# Side-chain changes in a nanobody against a Nocardia NTF2 family protein

The starting design was a nanobody (VHH) modelled against a nuclear transport factor 2 family protein from Nocardia cyriacigeorgica, with its CDR2 along a target helix and its CDR3 between that helix and nearby loops. Structures and outcomes alike are computational, coming from prediction rather than assay.

Target sequence: MASRSSTASFSPDVADTVRLDYTSLNGGEPVTVTPAQIVAAWRETLGGFDATQHLLGNHLVTVDGDRAVCTASFQATHRKSDAVGACLWTLGGTYRFDLVRAGGAWQISGVVMTATWGDGNRALLP

Starting design: QVKLEESGGGLVQAGGSLRLSCAASGRTFSINRVGWFRQTPGKERELVAAIYFRTGRTHYADSVKGRFTISRDNAKSTVYLQMNSLKPEDTAVYYCAAGYFAPSYSYWGPGTQVTVSS

A model of the two together, with the target as the first chain:
């Protein structure tokens, strides 16, 4: 689960469907999914680790009418104490969150994750 | 790389059943989940079912719960979608897709048509 630490003045909901583009990590195509499907995928991805810390910072928000974009840097560290070799894997990069205003509330309608570096025991991402 | 091939699509009357298969070949140990997506013309692909290899857990879209079952044959690197009580609304091209990390799906099959007639 992506963790958001924000100093921005709003806390948006998530739209009924969200376009996810994580293609920088493993290729493939963007997908459109529901919030429940996002949570399920993250729970299964992260549930094998003893600990995860997903930190976001450097938030920049640009608002244009009923649309907004939030960019942030992230650093996501994953720990598995019973690993063969080192017990940490860290992935870094940027997020872009696309937002739309609907019914008076901001909603995240899209997420692009761009992974730019990784460090540690890559085997933890089997 | 991983290659995915669907089979088992076709024409079926409403109320009937079909079983789709997704055969995986290549570096299949790099797959942590398989999802079945469906797409109708003019609409985006919708995830209808997923199975997670590490835990064996499954997840379904509300529109198919109780009617569709996703399962895996570990010995054959094959994932199945059993589709029961089919409705005309289930008519679509069905794709299997495989992912590893995060909510992404990196590998996609070419798709198989399912047509449900009344």
């Amino acid at each position: 689960m992506a963790s958001r630490s924000s100093t921005a003045s709003f806390s948006p909901d998530v739209a009924d469907t969200v376009r996810l583009d994580y293609t920088s990590l493993n290729g493939g195509e963007p997908v459109t999914v529901t919030p429940a499907q996002i949570v399920a995928a993250w729970r299964e991805t992260l549930g094998g680790f003893d600990a995860t810390q997903h930190l976001l910072g450097n938030h920049l928000v640009t608002v244009d009418g009923d649309r907004a974009v939030c960019t942030a840097s992230f650093q996501a560290t994953h720990r598995k104490s019973d690993a063969v070799g080192a017990c940490l894997w860290t992935l870094g990069g940027t997020y872009r969150f696309d937002l739309v205003r609907a019914g008076g509330a901001w909603q995240i309608s899209g997420v692009v994750m761009t992974a730019t570096w990784g460090d540690g025991n890559r085997a933890l991402l089997p | 790389q991983v290659k995915l091939e669907e089979s088992g699509g076709g024409l079926v009357q409403a109320g009937g059943s079909l079983r789709l298969s997704c055969a995986a070949s290549g570096r299949t140990f790099s797959i942590n989940r398989v999802g079945w997506f469906r797409q109708t013309p003019g609409k985006e692909r919708e995830l209808v079912a997923a199975i997670y290899f590490r835990t064996g857990r499954t997840h379904y879209a509300d529109s198919v719960k109780g009617r569709f079952t996703i399962s895996r044959d570990n010995a054959k690197s094959t994932v199945y979608l059993q589709m029961n009580s089919l409705k005309p609304e289930d008519t679509a091209v069905y794709y299997c897709a495989a992912g590893y990390f995060a909510p992404s799906y990196s590998y996609w099959g070419p798709g198989t048509q399912v047509t449900v007639s009344s």

Numbering is sequential along each chain and follows no antibody scheme. In CDR2, binder Tyr52, Arg54, Thr55 and Arg57 gathered around target Glu44. In CDR3, binder Phe101, Ala102 and Pro103 covered a largely hydrophobic patch that included target Leu20, Tyr22, Leu25 and Trp42. The framework also took part, with binder Phe37 and Trp108 resting on target Val31.

## Y52W

Per the model, binding moved downward after Y52W, relative to the starting design. Binder Tyr52 had lain against target Ala40, Ala41 and Glu44. The larger indole may not fit so close to the helix, but the variant could not be placed reliably, so this is only an inference.

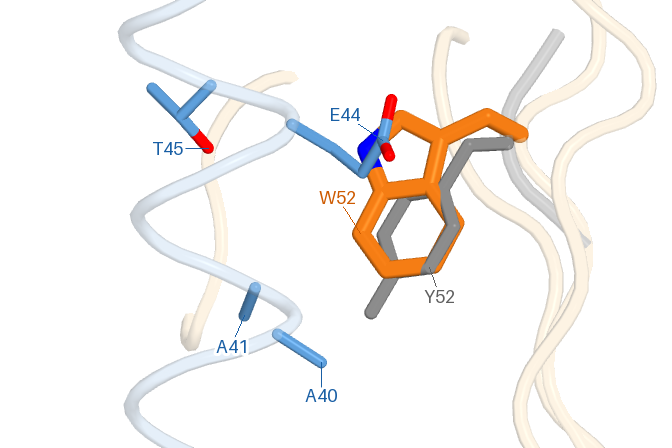
Y52W laid onto the earlier design's pose, with the old side chain gray, the new one orange, and target Ala40, Ala41, Glu44 and Thr45 blue. Each close-up shows one of several predicted models, with close polar atoms joined by dashes; a bond that most other predictions lack is treated as absent in the text.

## F101M

Predicted affinity was compromised by F101M. The ring of binder Phe101 had touched target Leu25, Thr45, His78 and Leu125. A flexible methionine may fill that space less well, though there was no dependable structure to show it.

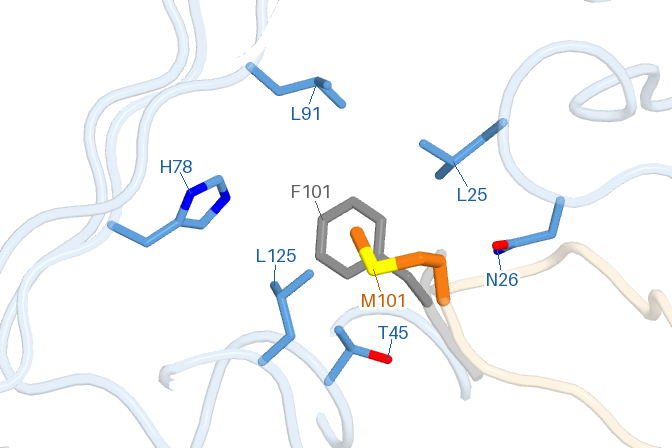
F101M among target Leu25, Thr45, His78 and Leu125.

## S106N

In the S106N variant, the modelled bond with the target was weaker than in the starting design. Binder Ser106, in CDR3, had sat against target Asn26 and hydrogen-bonded to its backbone. Asparagine may be too long for that spacing, but its placement was uncertain. The starting design remained the best so far.

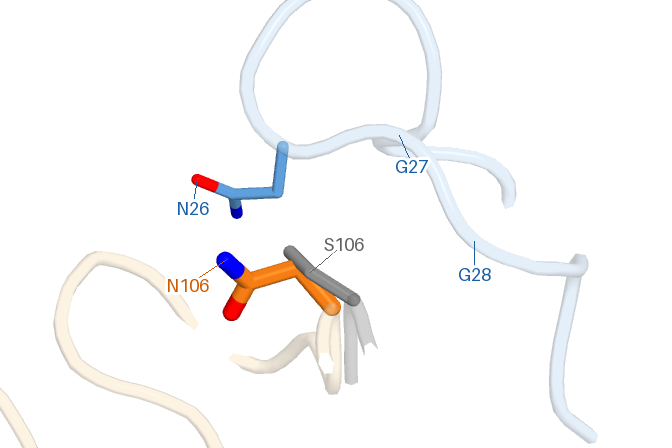
S106N beside target Asn26, Gly27 and Gly28.

## Y100R

The complex bearing Y100R was predicted to be tighter than the starting one. Binder Tyr100 had leaned on target Leu125 and Pro126, hydrogen-bonding to the Leu125 backbone. Arginine bonded to the Pro126 backbone instead, at the end of the target chain, where a flexible, positive donor may be well suited. CDR2 also shifted, trading salt bridges to target Glu44 for backbone hydrogen bonds, so the benefit need not have been local. Y100R was carried forward.

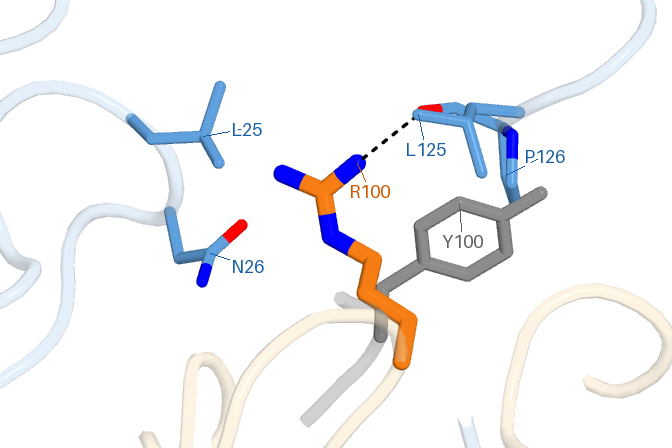
Y100R near target Leu125 and Pro126.

## F101V

Computed binding fell sharply after F101V, relative to the best design so far. Valine kept a backbone hydrogen bond to target Asn26 and contact with Leu125, but lost the ring's reach to Leu25, Trp42, Thr45 and His78. Binder Ala102 and Pro103 lost some packing too, which suggests that this version of the loop relied on the ring for support.

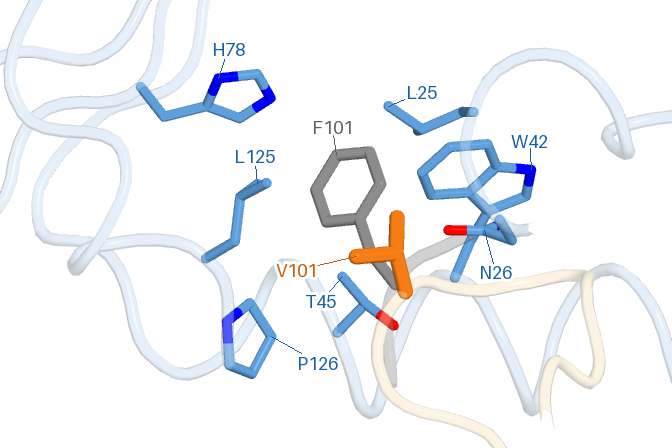
F101V with target Leu25, Asn26, Trp42, Thr45, His78 and Leu125.

## R54Y

Modelled affinity was reduced with R54Y. The side chain of binder Arg54 had hydrogen-bonded to the backbone of target Arg43 and Glu44, whereas tyrosine bonded to that of Gly47. Binder Leu47 and His59 also lost contacts with target Gln37. Arginine's charge and multiple donors probably suit the carbonyls near this helix end better, and Arg54 stayed.

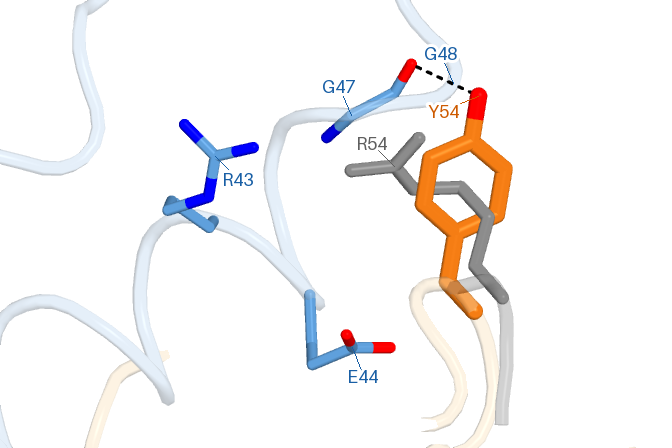
R54Y beside target Arg43, Glu44, Gly47 and Gly48.

## P103L

The P103L variant was expected to bind about as strongly as the best design so far. Like binder Pro103, leucine touched target Leu20 and Ile38, but it exchanged Tyr22 and Trp42 for Ala41. This looked like an even trade of hydrophobic contacts, and the variant was not adopted.

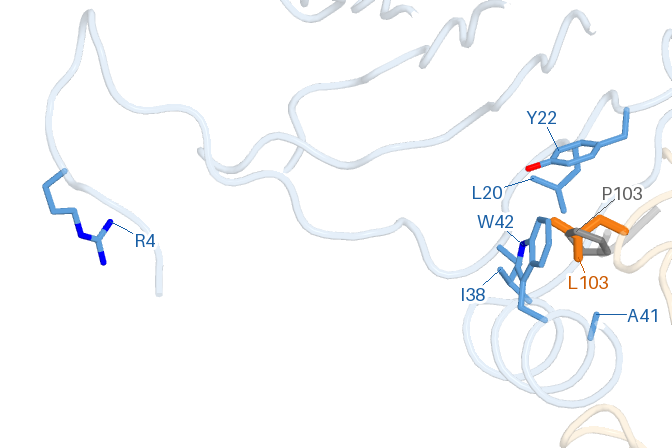
P103L among target Leu20, Tyr22, Ile38, Ala41 and Trp42.

## R100K, P103L and S104N

With R100K, P103L and S104N together, the predicted complex was tighter than with the best design so far. Binder Lys100 kept the hydrogen bond to the target Pro126 backbone and added packing against Leu125 and Pro126. Binder Leu103 lay on target Leu20, Tyr22, Ala41 and Trp42. Binder Asn104 replaced serine's bond to target Asn26 with bonds to the backbone of Tyr22 and Gly27, a span that an amide can plausibly bridge better than a hydroxyl.

P103L alone had been neutral, which points to the other changes or to the combination without singling one out. All three were carried forward.

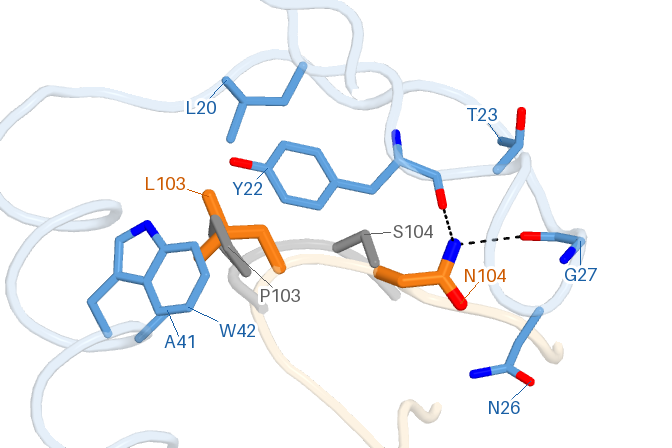
P103L and S104N with target Leu20, Tyr22, Asn26, Gly27, Ala41 and Trp42.

## A102I

Per the model, binding moved downward after A102I. Binder Ala102 had nestled against target Tyr22 and Trp42, with its backbone hydrogen-bonded to Thr45. Isoleucine preserved these contacts and added packing on Thr45, but neighbouring binder Leu103 came away from target Trp42. The branched side chain may have crowded the loop.

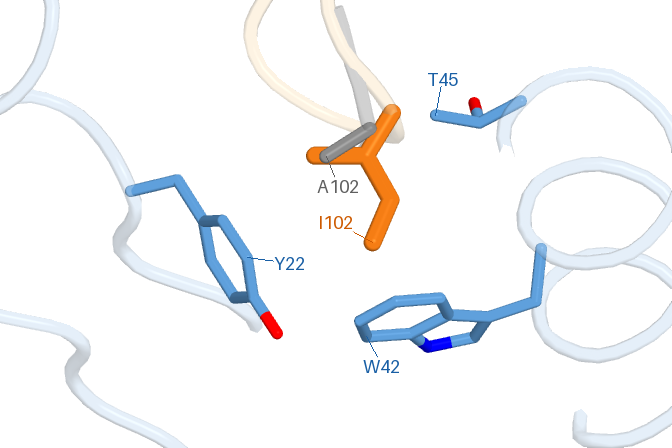
A102I against target Tyr22, Trp42 and Thr45.

## G56D, K100Y and N104S

The combination of G56D, K100Y and N104S compromised predicted affinity. Binder position 56, in CDR2, made no consistent target contact before or after. Binder Tyr100 still covered target Leu125 and Pro126 but lacked lysine's hydrogen bond, and binder Ser104 only grazed target Tyr22 and Asn26. Losing bonds to the target backbone is a plausible cause, though replacing the glycine could also have strained CDR2. None of these changes was kept.

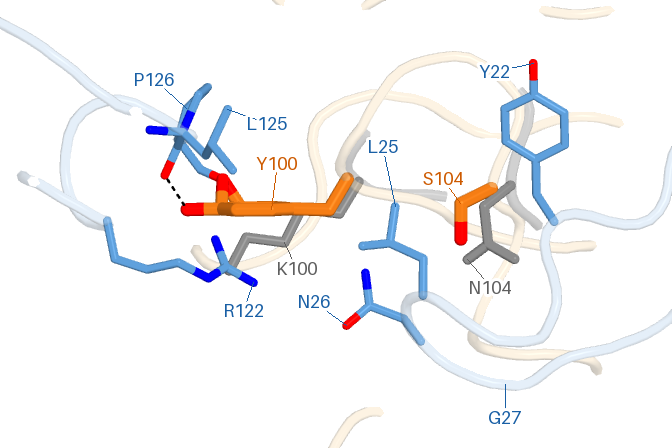
K100Y and N104S with target Tyr22, Asn26, Gly27, Leu125 and Pro126.

## F101V alongside Lys100, Leu103 and Asn104

In this F101V variant, the computed bond with the target was about as strong as in the best design so far. Valine retained target Leu25 while giving up Thr45, His78 and Leu125. Unlike the earlier F101V, it cost no contacts elsewhere, so the remodelled CDR3 may have depended less on the ring. Binder Phe101 was retained.

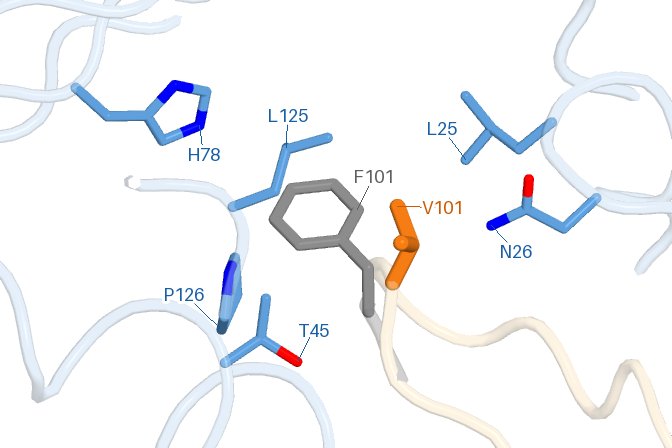
F101V near target Leu25, Thr45, His78 and Leu125.

## A102S

The complex bearing A102S was predicted to be looser than with the best design so far. Binder Ser102 touched target Leu25, having lost alanine's packing on Tyr22 and Trp42 and its backbone bond to Thr45. A hydroxyl is probably unwelcome between those aromatic rings, and alanine stayed.

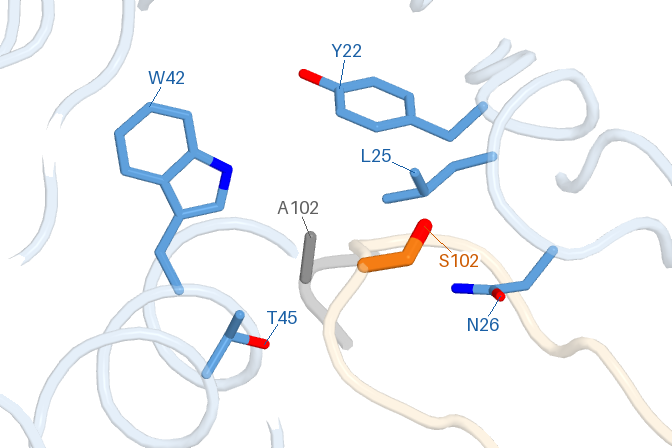
A102S with target Tyr22, Leu25, Trp42 and Thr45.

## Y105F

Modelled binding moved upward after Y105F. With or without its hydroxyl, this CDR3 ring only brushed target Gly27, Gly28 and Glu29, so its own contacts do not explain the gain. Elsewhere, binder Arg33 gained hydrogen bonds to target Ala41 and Thr45, and binder Arg54 to target Gly47, while binder Leu103 left target Tyr22 and Trp42. Y105F was carried forward.

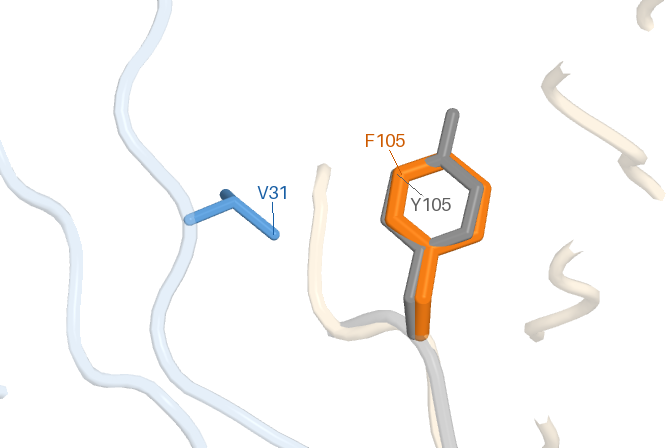
Y105F near target Val31.

## N32S, T55V and L103F

With N32S, T55V and L103F together, computed affinity was severely compromised. In CDR1, binder position 32 lost a faint contact with target Pro126. Binder Val55, lacking threonine's hydroxyl, could not hydrogen-bond to target Glu44. Binder Phe103 spread onto target Val31 and Gln37, while binder Arg57 ended up near the like charge of target Arg43. Either the lost bond or the added bulk could have unsettled CDR2, but this variant could not separate them, and it was dropped.

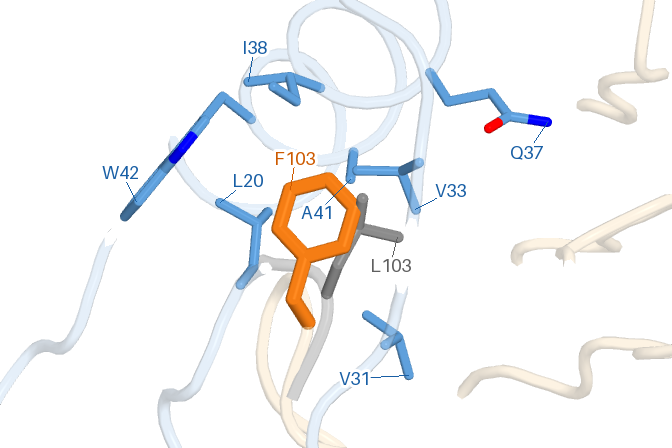
L103F among target Leu20, Val31, Val33, Gln37, Ile38 and Ala41.

## R57Y

In the R57Y variant, the predicted bond with the target was far weaker than in the best design so far. Binder Arg57 had formed a salt bridge with target Glu44, which neutral tyrosine cannot make. That loss is a likely reason, although no trustworthy arrangement of the complex emerged.

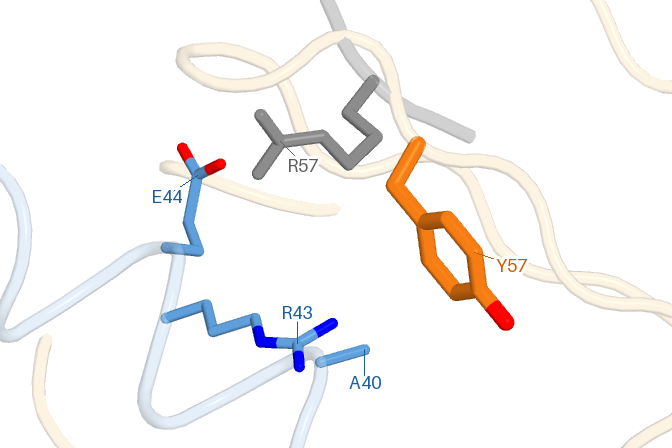
R57Y beside target Ala40, Arg43 and Glu44.

## A102G

The complex bearing A102G was expected to be much looser than with the best design so far. Glycine kept the backbone bond to target Thr45 but had no methyl to set against Trp42, and binder Arg33 and Arg54 lost hydrogen bonds. Added loop flexibility may have contributed. Together with the isoleucine and serine variants, this suggested a niche sized for a small nonpolar side chain.

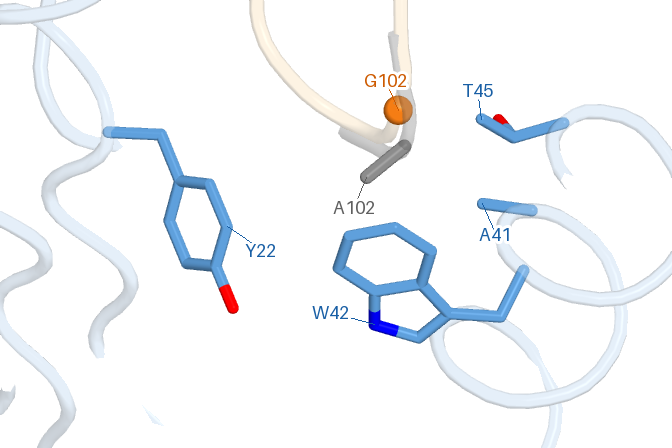
A102G with target Tyr22, Ala41, Trp42 and Thr45.

## T55I

Per the model, binding dropped steeply after T55I. Binder Thr55 had both pressed against target Glu44 and hydrogen-bonded to it, whereas isoleucine scarcely reached it. Binder Arg33 and Arg54 also lost bonds to the helix backbone. The hydroxyl probably helps anchor CDR2, which would fit the variant containing T55V too. Threonine stayed.

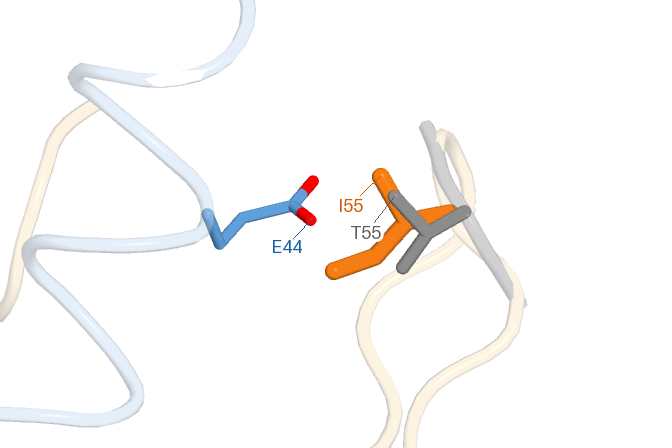
T55I beside target Glu44.

## R33F

Predicted affinity was improved by R33F. Binder Arg33, in CDR1, had hydrogen-bonded to target Thr45 and the Ala41 backbone, yet phenylalanine made no lasting target contact, so the local contacts do not account for the result. The effect may have been indirect: binder Arg45 gained a salt bridge to target Glu29, and binder Ala102 and Phe105 settled against target Ala41 and Val31, respectively. R33F was kept.

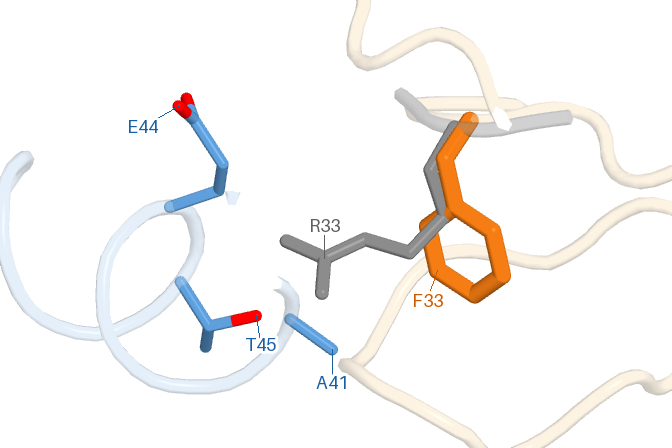
R33F near target Ala41, Glu44 and Thr45.

## The final design: R33F, Y100K, P103L, S104N and Y105F

The R33F variant was the best design overall, predicted to bind far better than the start and with a confidently modelled interface.

Final design: QVKLEESGGGLVQAGGSLRLSCAASGRTFSINFVGWFRQTPGKERELVAAIYFRTGRTHYADSVKGRFTISRDNAKSTVYLQMNSLKPEDTAVYYCAAGKFALNFSYWGPGTQVTVSS

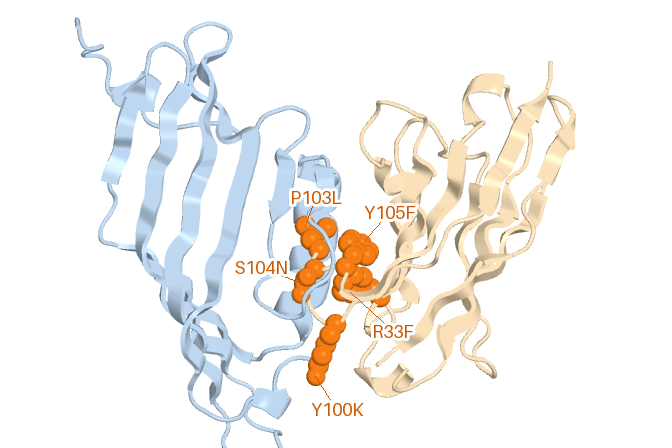
The final complex, with the target pale blue, the binder pale orange and the side chains that differ from the start as orange spheres.

## What this target wants from a binder

At the helix, the predictions favor surrounding target Glu44 with binder Tyr52 for packing, Thr55 for its hydroxyl, and Arg54 and Arg57 for positive charge. On the hydrophobic patch they favor alanine at binder position 102, flanked by phenylalanine at 101 and a moderate nonpolar side chain, leucine or proline, at 103. Binder Lys100 and Asn104, both able to donate hydrogen bonds to target loop backbone, were favored as a set with Leu103. Phenylalanine was preferred at binder positions 33 and 105, possibly for indirect reasons. Framework residues Phe37, Glu44, Arg45, Leu47 and Trp108 of the binder also carried the interface but were never varied.

The predictions argue against replacing the polar CDR2 contacts with aromatic or aliphatic groups, enlarging binder Tyr52 or Ser106, and making binder Ala102 larger, smaller or polar. They also favor leaving binder Phe101 in place, since methionine was worse and valine was tolerated only after the surrounding loop had changed.